# Side-chain substitutions in a minibinder against sporulation initiation phosphotransferase F

The target was sporulation initiation phosphotransferase F from Verrucomicrobiota.

Target sequence: MPRPLILTIDDSKALRLFIAKALANFQCDTDEASNGFNAFFAIERARPDLILLDVLMPVMEGWETLRRLKAAPELADIPVIMLTSPADRPLIAELLTMGAAGTVMKPFNEAALLEAIKPVLKLKPAKR

Starting minibinder sequence: GLTPEERARIAEQIRRIFENAFRKAGVTGEEARRHIEELERNVRAMTDRQLLNLKRLFIRFFG

Predicted starting complex, target first:
Amino acid sequence: MPRPLILTIDDSKALRLFIAKALANFQCDTDEASNGFNAFFAIERARPDLILLDVLMPVMEGWETLRRLKAAPELADIPVIMLTSPADRPLIAELLTMGAAGTVMKPFNEAALLEAIKPVLKLKPAKR
Amino acid sequence: GLTPEERARIAEQIRRIFENAFRKAGVTGEEARRHIEELERNVRAMTDRQLLNLKRLFIRFFG
Repeated sequence: MPRPLILTIDDSKALRLFIAKALANFQCDTDEASNGFNAFFAIERARPDLILLDVLMPVMEGWETLRRLKAAPELADIPVIMLTSPADRPLIAELLTMGAAGTVMKPFNEAALLEAIKPVLKLKPAKR
Repeated sequence: GLTPEERARIAEQIRRIFENAFRKAGVTGEEARRHIEELERNVRAMTDRQLLNLKRLFIRFFG
């Protein structure tokens, strides 16, 4: 079985590093982008099996990135989990209607992140 | 495949789309520079086919 690739799109370097470290405990590859435009470069470089997408980003907001991903037939089947904050609570239903596969509320720990991923993508723990 | 001149023109078209989005979002200074540096790294890493695919996608979304 090939290693799944998980792309994190978030303008916070600290959060991207936290997610990458948490996922390093599993048999998967990770990639990252700091905004919605650069996300499409990352996707073209190597198609992810899962996208973790921040809702609020300064250059291209996550909901707009989600809309574009789901509007492109070649990309629409990539599952997207939204990284939300309490301020995004009014948007959660709309994000799910737009095709998000789930959400996880910031701040989250490793366990909460993995529980959000589990229904969407099977991850095997790193050996030893 | 693309000539070097054609590739440079496509890269510039993508950069202009990017820069316009930064201006509209009010992103300036060091933050803008970091995003542009990431863009430039991404463009340099693309094959001609990948770059053509991205151009078409960006024109659809932002043109």

Every structure and every judgment about binding below came from computation, with no experimental measurement behind it.

## 1. E31W

The first variant put tryptophan in place of Glu31, a residue in the binder's second helix that only grazed the target's Pro58. The predicted effect was negative, and the starting design remained the running best. The variant could not be placed reliably on the target, so the cause was uncertain, though a bulky indole may have been hard to fit beside that loop.

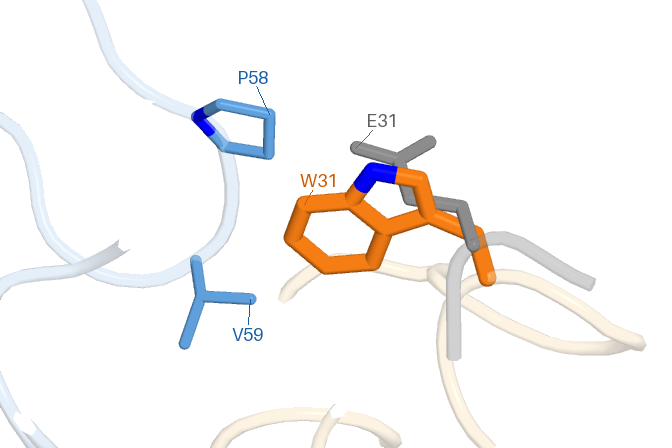
Close-up of E31W, with the old side chain in gray, the new one in orange, and the target's Pro58 and Val59 in blue. Dashes in these pictures mark polar contacts in a single prediction; the text counts only contacts that most of the models share.

## 2. F58N

Phe58, in the binder's third helix, rested against the target's Phe40 and Phe41 and was changed to asparagine. This was predicted to weaken binding severely. No dependable model of the complex emerged, plausibly because a small polar amide could not cover those aromatic rings as phenylalanine had.

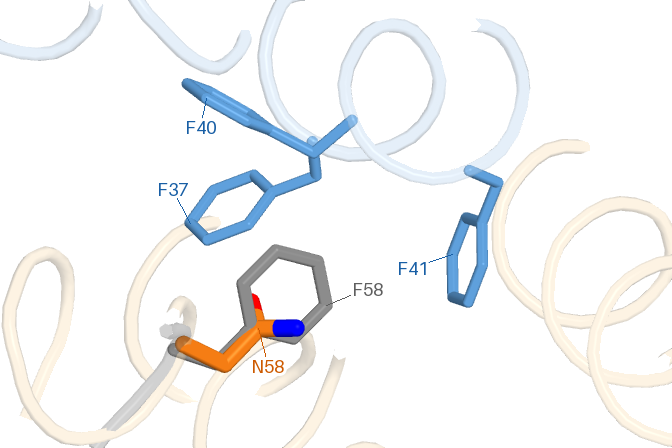
F58N is shown with the target's Phe37, Phe40 and Phe41.

## 3. L57M

Methionine replaced the binder's Leu57, a third-helix residue in marginal contact with the target's Glu74 and Leu75. The variant was inferior by the score. Met57 did reach the target's Phe40, so the contacts did not explain the decline. A new hydrophobic contact was no guarantee of a better prediction.

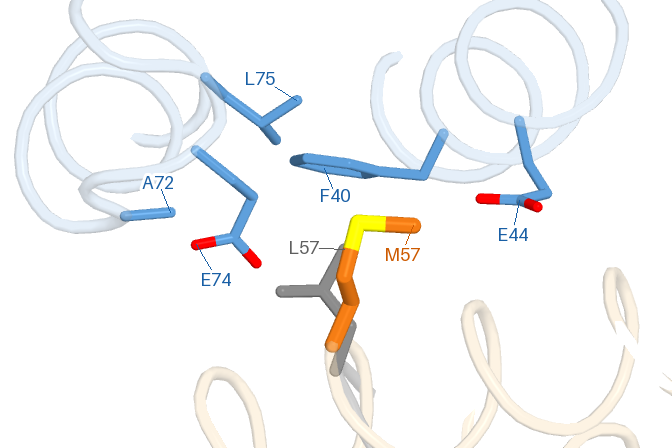
L57M appears beside target residues Phe40, Glu44, Ala72, Glu74 and Leu75.

## 4. L54N

The binder's Leu54, also in the third helix, lay against the target's Phe40, Phe41 and Glu44. Substituting asparagine was expected to reduce affinity sharply, and left the binding arrangement unresolved. Asparagine is not much smaller than leucine, which suggested that polarity was the problem: burying an amide is costly when its hydrogen bonds to water go unreplaced.

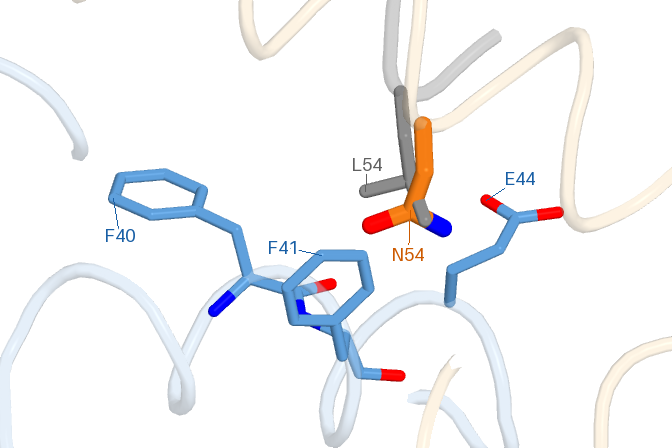
The L54N site is drawn with the target's Phe40, Phe41 and Glu44.

## 5. L39K

In the binder's second helix, Leu39 touched the target's Phe41 and was exchanged for lysine. The substitution was predicted to be highly damaging. There was no trustworthy bound structure to inspect, but the likely difficulty was a charged group entering a hydrophobic part of the interface.

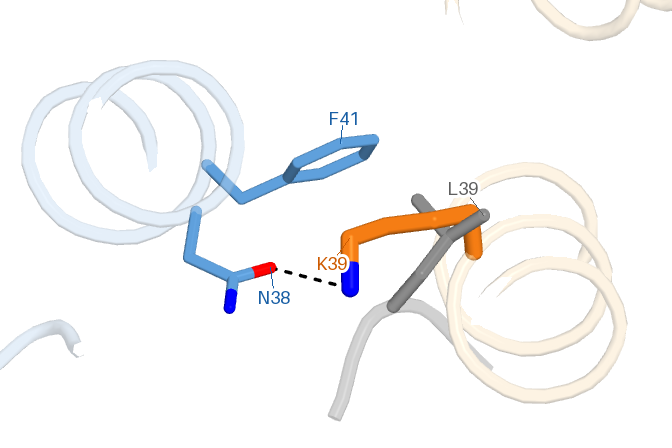
Close-up of L39K with target residues Asn38 and Phe41.

## 6. M46V

Met46, in the loop between the binder's second and third helices, leaned on the target's Phe41. The variant with valine there was superior by the score and became the running best.

Val46 only brushed Phe41. Elsewhere, the target's Phe37 gained contact with binder Ile14 and lost it with binder Ala21, while binder Glu38 gave up a hydrogen bond to target Asn38. The shorter side chain may have let the helices settle differently, though these mixed changes offered no clear explanation.

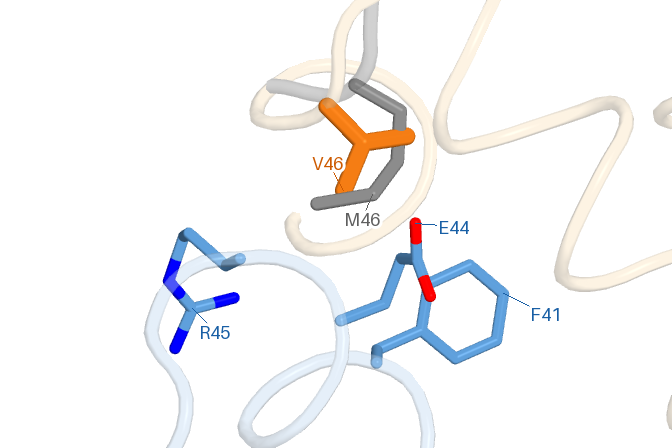
M46V is shown near the target's Phe41, Glu44 and Arg45.

## 7. F61G

With M46V carried forward, glycine replaced Phe61, which reached from the binder's third helix to the target's Phe40 and Arg68. Binding was predicted to weaken. Gly61 kept only a glancing contact with Arg68, and the previous shifts at binder Ile14, Ala21 and Glu38 were reversed. Removing the side chain probably uncovered target surface and may also have loosened the end of the helix.

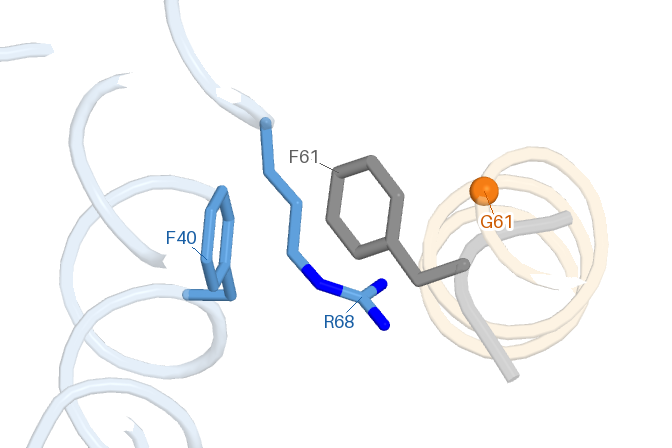
The target's Phe40 and Arg68 are drawn around F61G.

## 8. L54V

The binder's Leu54, still seated against target Phe40, Phe41 and Glu44, was shortened to valine. This was predicted to be tolerated, with essentially no change, and the running best kept leucine. Val54 held Phe41 and Glu44 but no longer reached Phe40, and among other adjustments binder Val46 closed onto Phe41. Staying nonpolar seemed to matter more here than keeping the full length.

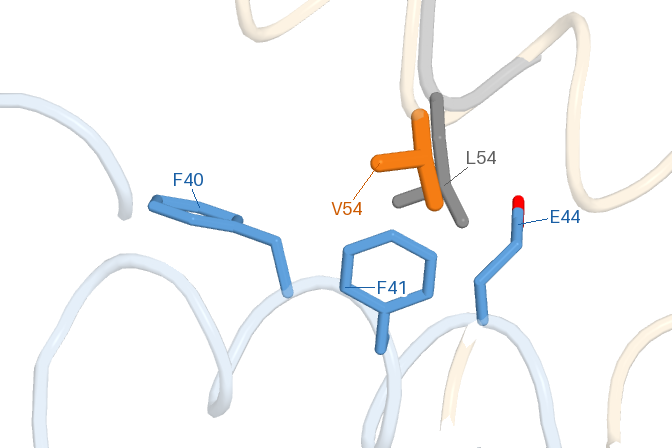
L54V appears with target residues Phe40, Phe41 and Glu44.

## 9. L54Q

Glutamine was next to replace the binder's Leu54 in its seat on target Phe40, Phe41 and Glu44. The predicted effect was strongly negative, and the complex could not be modelled with confidence. Amides of both lengths had now fared badly where valine had not, supporting the inference that this site needed a hydrocarbon side chain.

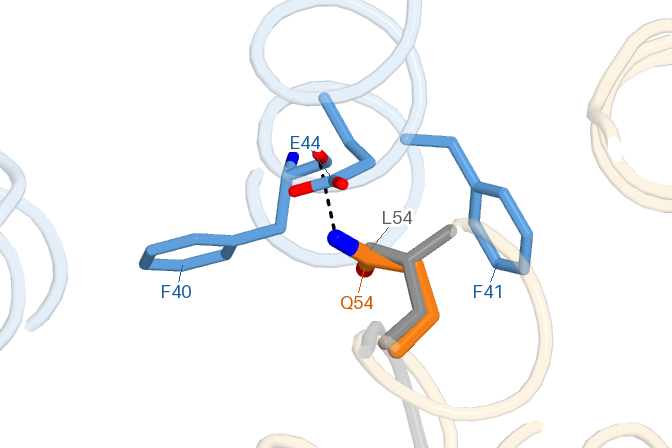
Close-up of L54Q beside the target's Phe40, Phe41 and Glu44.

## 10. F58D

In the running best, the binder's Phe58 met the target's Phe37 as well as Phe40 and Phe41. An aspartate variant was far inferior by the score. Asp58 made no persistent contact with the target, presumably because a short carboxylate favors water and found no compensating charge among these rings.

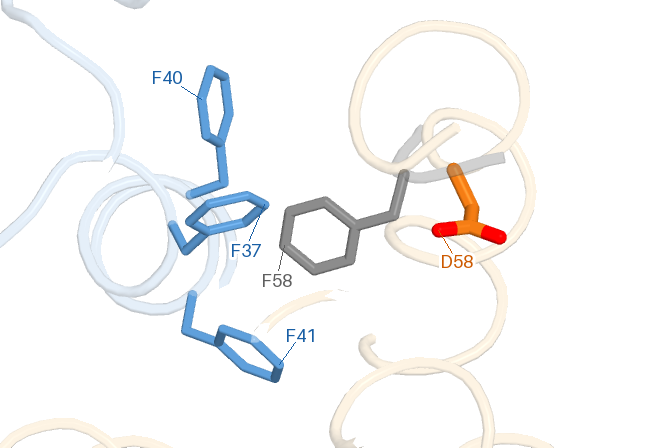
F58D is drawn with the target's Phe37, Phe40 and Phe41.

## 11. F58I

Isoleucine then took the place of the binder's Phe58 against target Phe37, Phe40 and Phe41. It was expected to reduce affinity greatly.

Ile58 retained Phe37 and Phe41 but lost Phe40. A new salt bridge from binder Arg56 to target Glu74 and a hydrogen bond from binder Arg60 to the backbone of target Ala71 did not compensate. Hydrophobicity alone appeared insufficient at position 58, which probably needed the breadth and flat face of a ring.

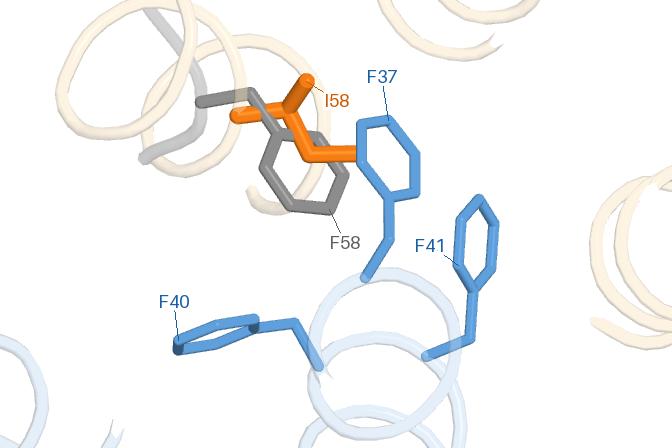
Target residues Phe37, Phe40 and Phe41 are shown at the F58I site.

## 12. F61M

The binder's Phe61, lying against the target's Phe40 and Arg68, became methionine. Predicted binding was about the same, and the substitution was not kept. Met61 preserved both contacts and made a backbone hydrogen bond with Arg68, while contacts along the binder's first helix were reshuffled. Unlike glycine, a long nonpolar chain could apparently stand in for this ring.

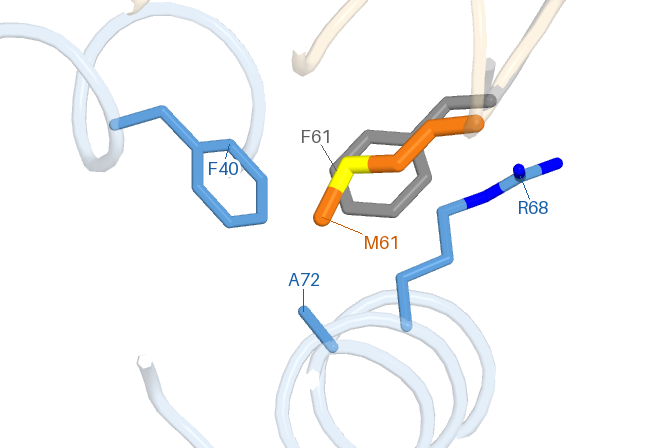
F61M appears alongside the target's Phe40, Arg68 and Ala72.

## 13. A21L

Ala21, in the binder's first helix, scarcely reached the target's Val59 and was enlarged to leucine. The substitution was predicted to strengthen binding, making A21L/M46V the running best.

Leu21 settled against the target's Phe37. Further away, binder Val46 gained contact with target Arg45, and binder Phe61 with target Ala72. Leucine suits a helix well, and it likely filled space beside Phe37 that alanine had left open.

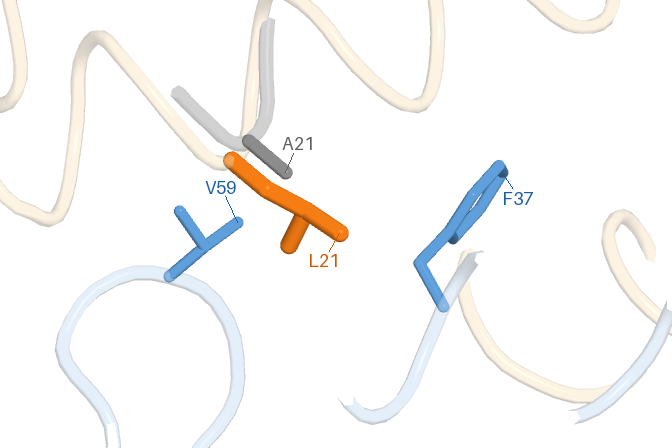
Close-up of A21L with the target's Phe37 and Val59.

## 14. F18I

On this new background, isoleucine replaced Phe18, a first-helix binder residue touching the target's Asn35, Phe37 and Val59. The change was predicted to be severely damaging. Ile18 kept only Phe37, and the binder's Ile14 and Ile17 both lost contact with that residue. The original ring may have spanned the gap between the target's helix and loops while holding its own neighbors in position.

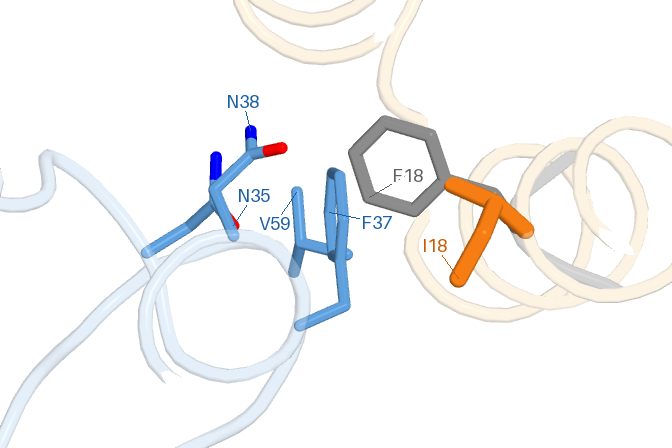
F18I is shown among target residues Asn35, Phe37, Asn38 and Val59.

## 15. F62E

At the end of the binder's third helix, Phe62 nestled against the target's Phe37, Met60 and Arg68. Replacing it with glutamate was expected to reduce affinity. Glu62 found no lasting partner, and binder Phe61 lost both its backbone hydrogen bond to Arg68 and its contact with target Ala72. A nearby arginine did not ensure a salt bridge, and the lost nonpolar packing probably accounted for the decline.

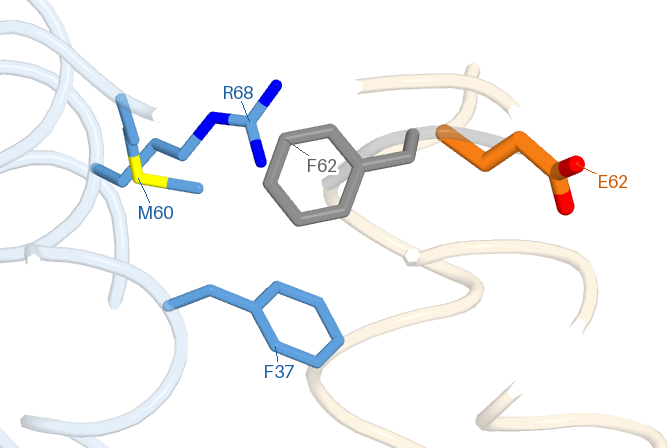
The F62E site is drawn with the target's Phe37, Met60 and Arg68.

## 16. F62N

Asparagine was also substituted for the binder's Phe62, which contacted target Phe37, Met60 and Arg68. By the score, this variant was inferior to the running best. Asn62 merely skimmed Arg68, and binder Glu38 lost a hydrogen bond to the backbone of target Ser34. Because a neutral replacement also fell short, the missing ring seemed a better explanation than charge alone.

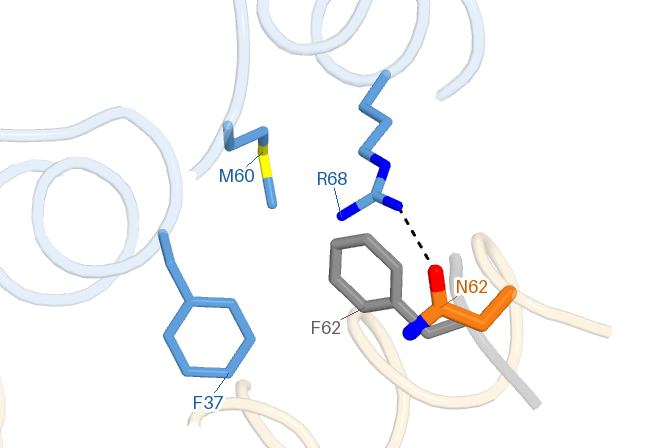
F62N appears next to target residues Phe37, Met60 and Arg68.

## 17. F61L

Leucine replaced the binder's Phe61, which by now touched the target's Phe40, Arg68 and Ala72 and made a backbone hydrogen bond with Arg68. The predicted effect was neutral, so phenylalanine stayed. Leu61 maintained everything except the Ala72 contact, and binder Ala25 picked up target Val59. As with methionine, nonpolar bulk seemed sufficient here.

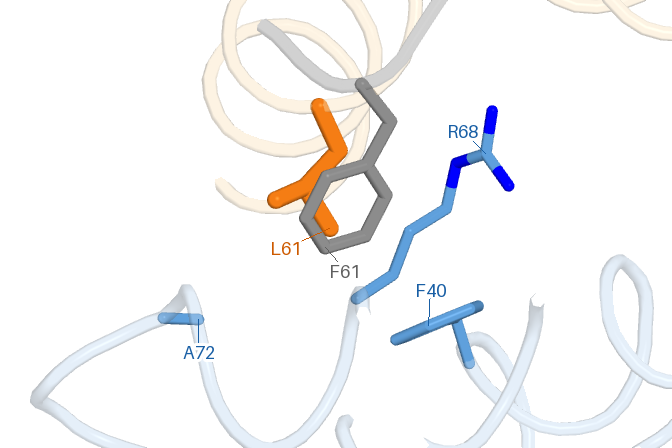
Close-up of F61L with the target's Phe40, Arg68 and Ala72.

## 18. F18T

The binder's Phe18, set among target Asn35, Phe37 and Val59, was changed to threonine. This was predicted to weaken binding greatly. Thr18 reached only Phe37, which lost contact with binder Ile14, Ile17 and Leu39, although it gained binder Phe22. Threonine and isoleucine both branch close to the backbone, and neither apparently had the reach or shape to replace the ring.

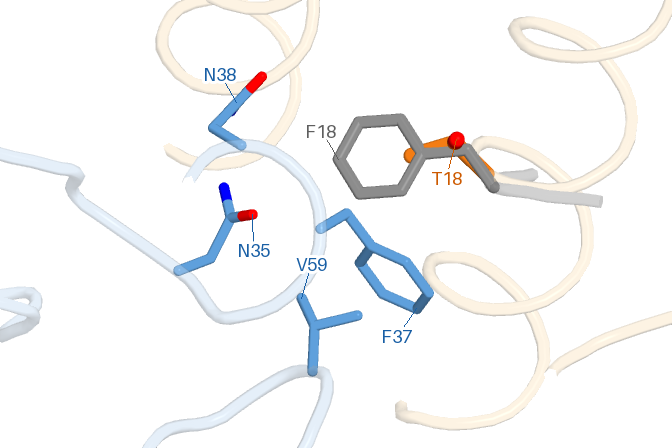
The target's Asn35, Phe37, Asn38 and Val59 are drawn around F18T.

## 19. F22M

Phe22, in the binder's first helix, rested on the target's Val59 and was exchanged for methionine. The substitution was predicted to be advantageous and joined the running best. Met22 still lay against Val59, while binder His35 stopped packing against target Asn35 but kept its hydrogen bond. A flexible chain may have fitted the loop more comfortably, though the contacts alone did not account for the gain.

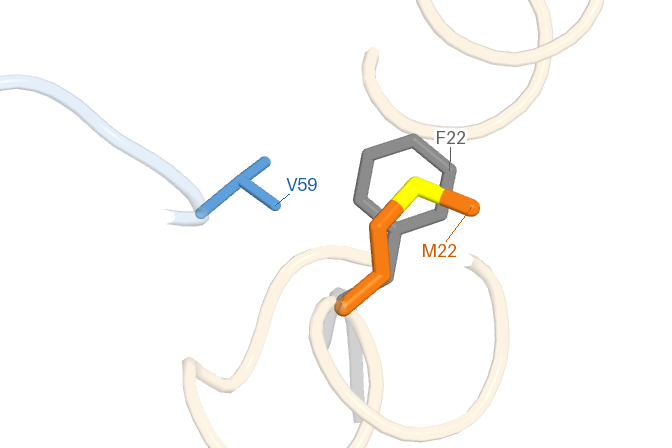
F22M is shown with the target's Val59.

## The best design and what the target favored

The best design overall carried A21L/F22M/M46V. It was far superior to the start by the score, and its interface was predicted with confidence.

Final sequence: GLTPEERARIAEQIRRIFENLMRKAGVTGEEARRHIEELERNVRAVTDRQLLNLKRLFIRFFG

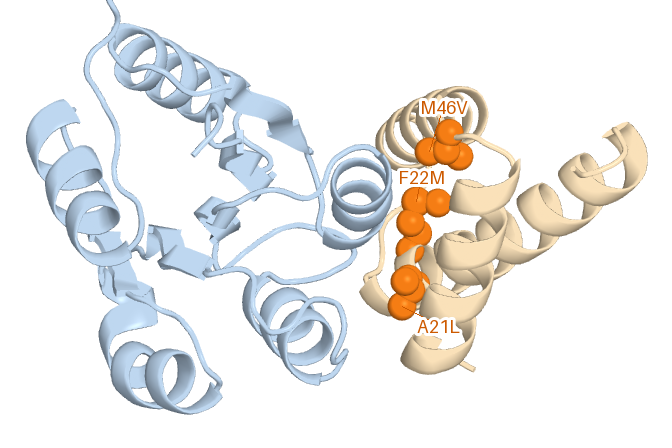
The whole final complex, with the target in pale blue, the binder in pale orange and the side chains of A21L/F22M/M46V as orange spheres.

The predictions favored a binder that covered the target's Phe37, Phe40 and Phe41, together with the nearby Val59 and Met60, with well-fitted nonpolar side chains. Binder positions 18 and 58 called for phenylalanine, since even isoleucine was heavily penalized at each. Position 62 also preferred phenylalanine, although only polar alternatives were tried. Position 54 accepted leucine or valine, position 61 accepted phenylalanine, methionine or leucine, and position 39 strongly preferred leucine to lysine.

Around that core, the predictions favored leucine at binder position 21, methionine at 22 and valine at 46, so fit appeared to count for more than added bulk. In the final model, binder His35, Glu38, Asn42, Gln50 and Asn53 supplied hydrogen bonds and binder Arg60 paired with target Glu74, but no variant tested their importance.

The substitutions to avoid, according to these predictions, were polar or charged residues at binder positions 18, 39, 54, 58 and 62, glycine at 61, tryptophan at 31 and methionine at 57. The largest predicted penalties came from removing the rings at 18 and 58 or bringing polarity to 39 and 54, all of which faced the target's phenylalanine cluster.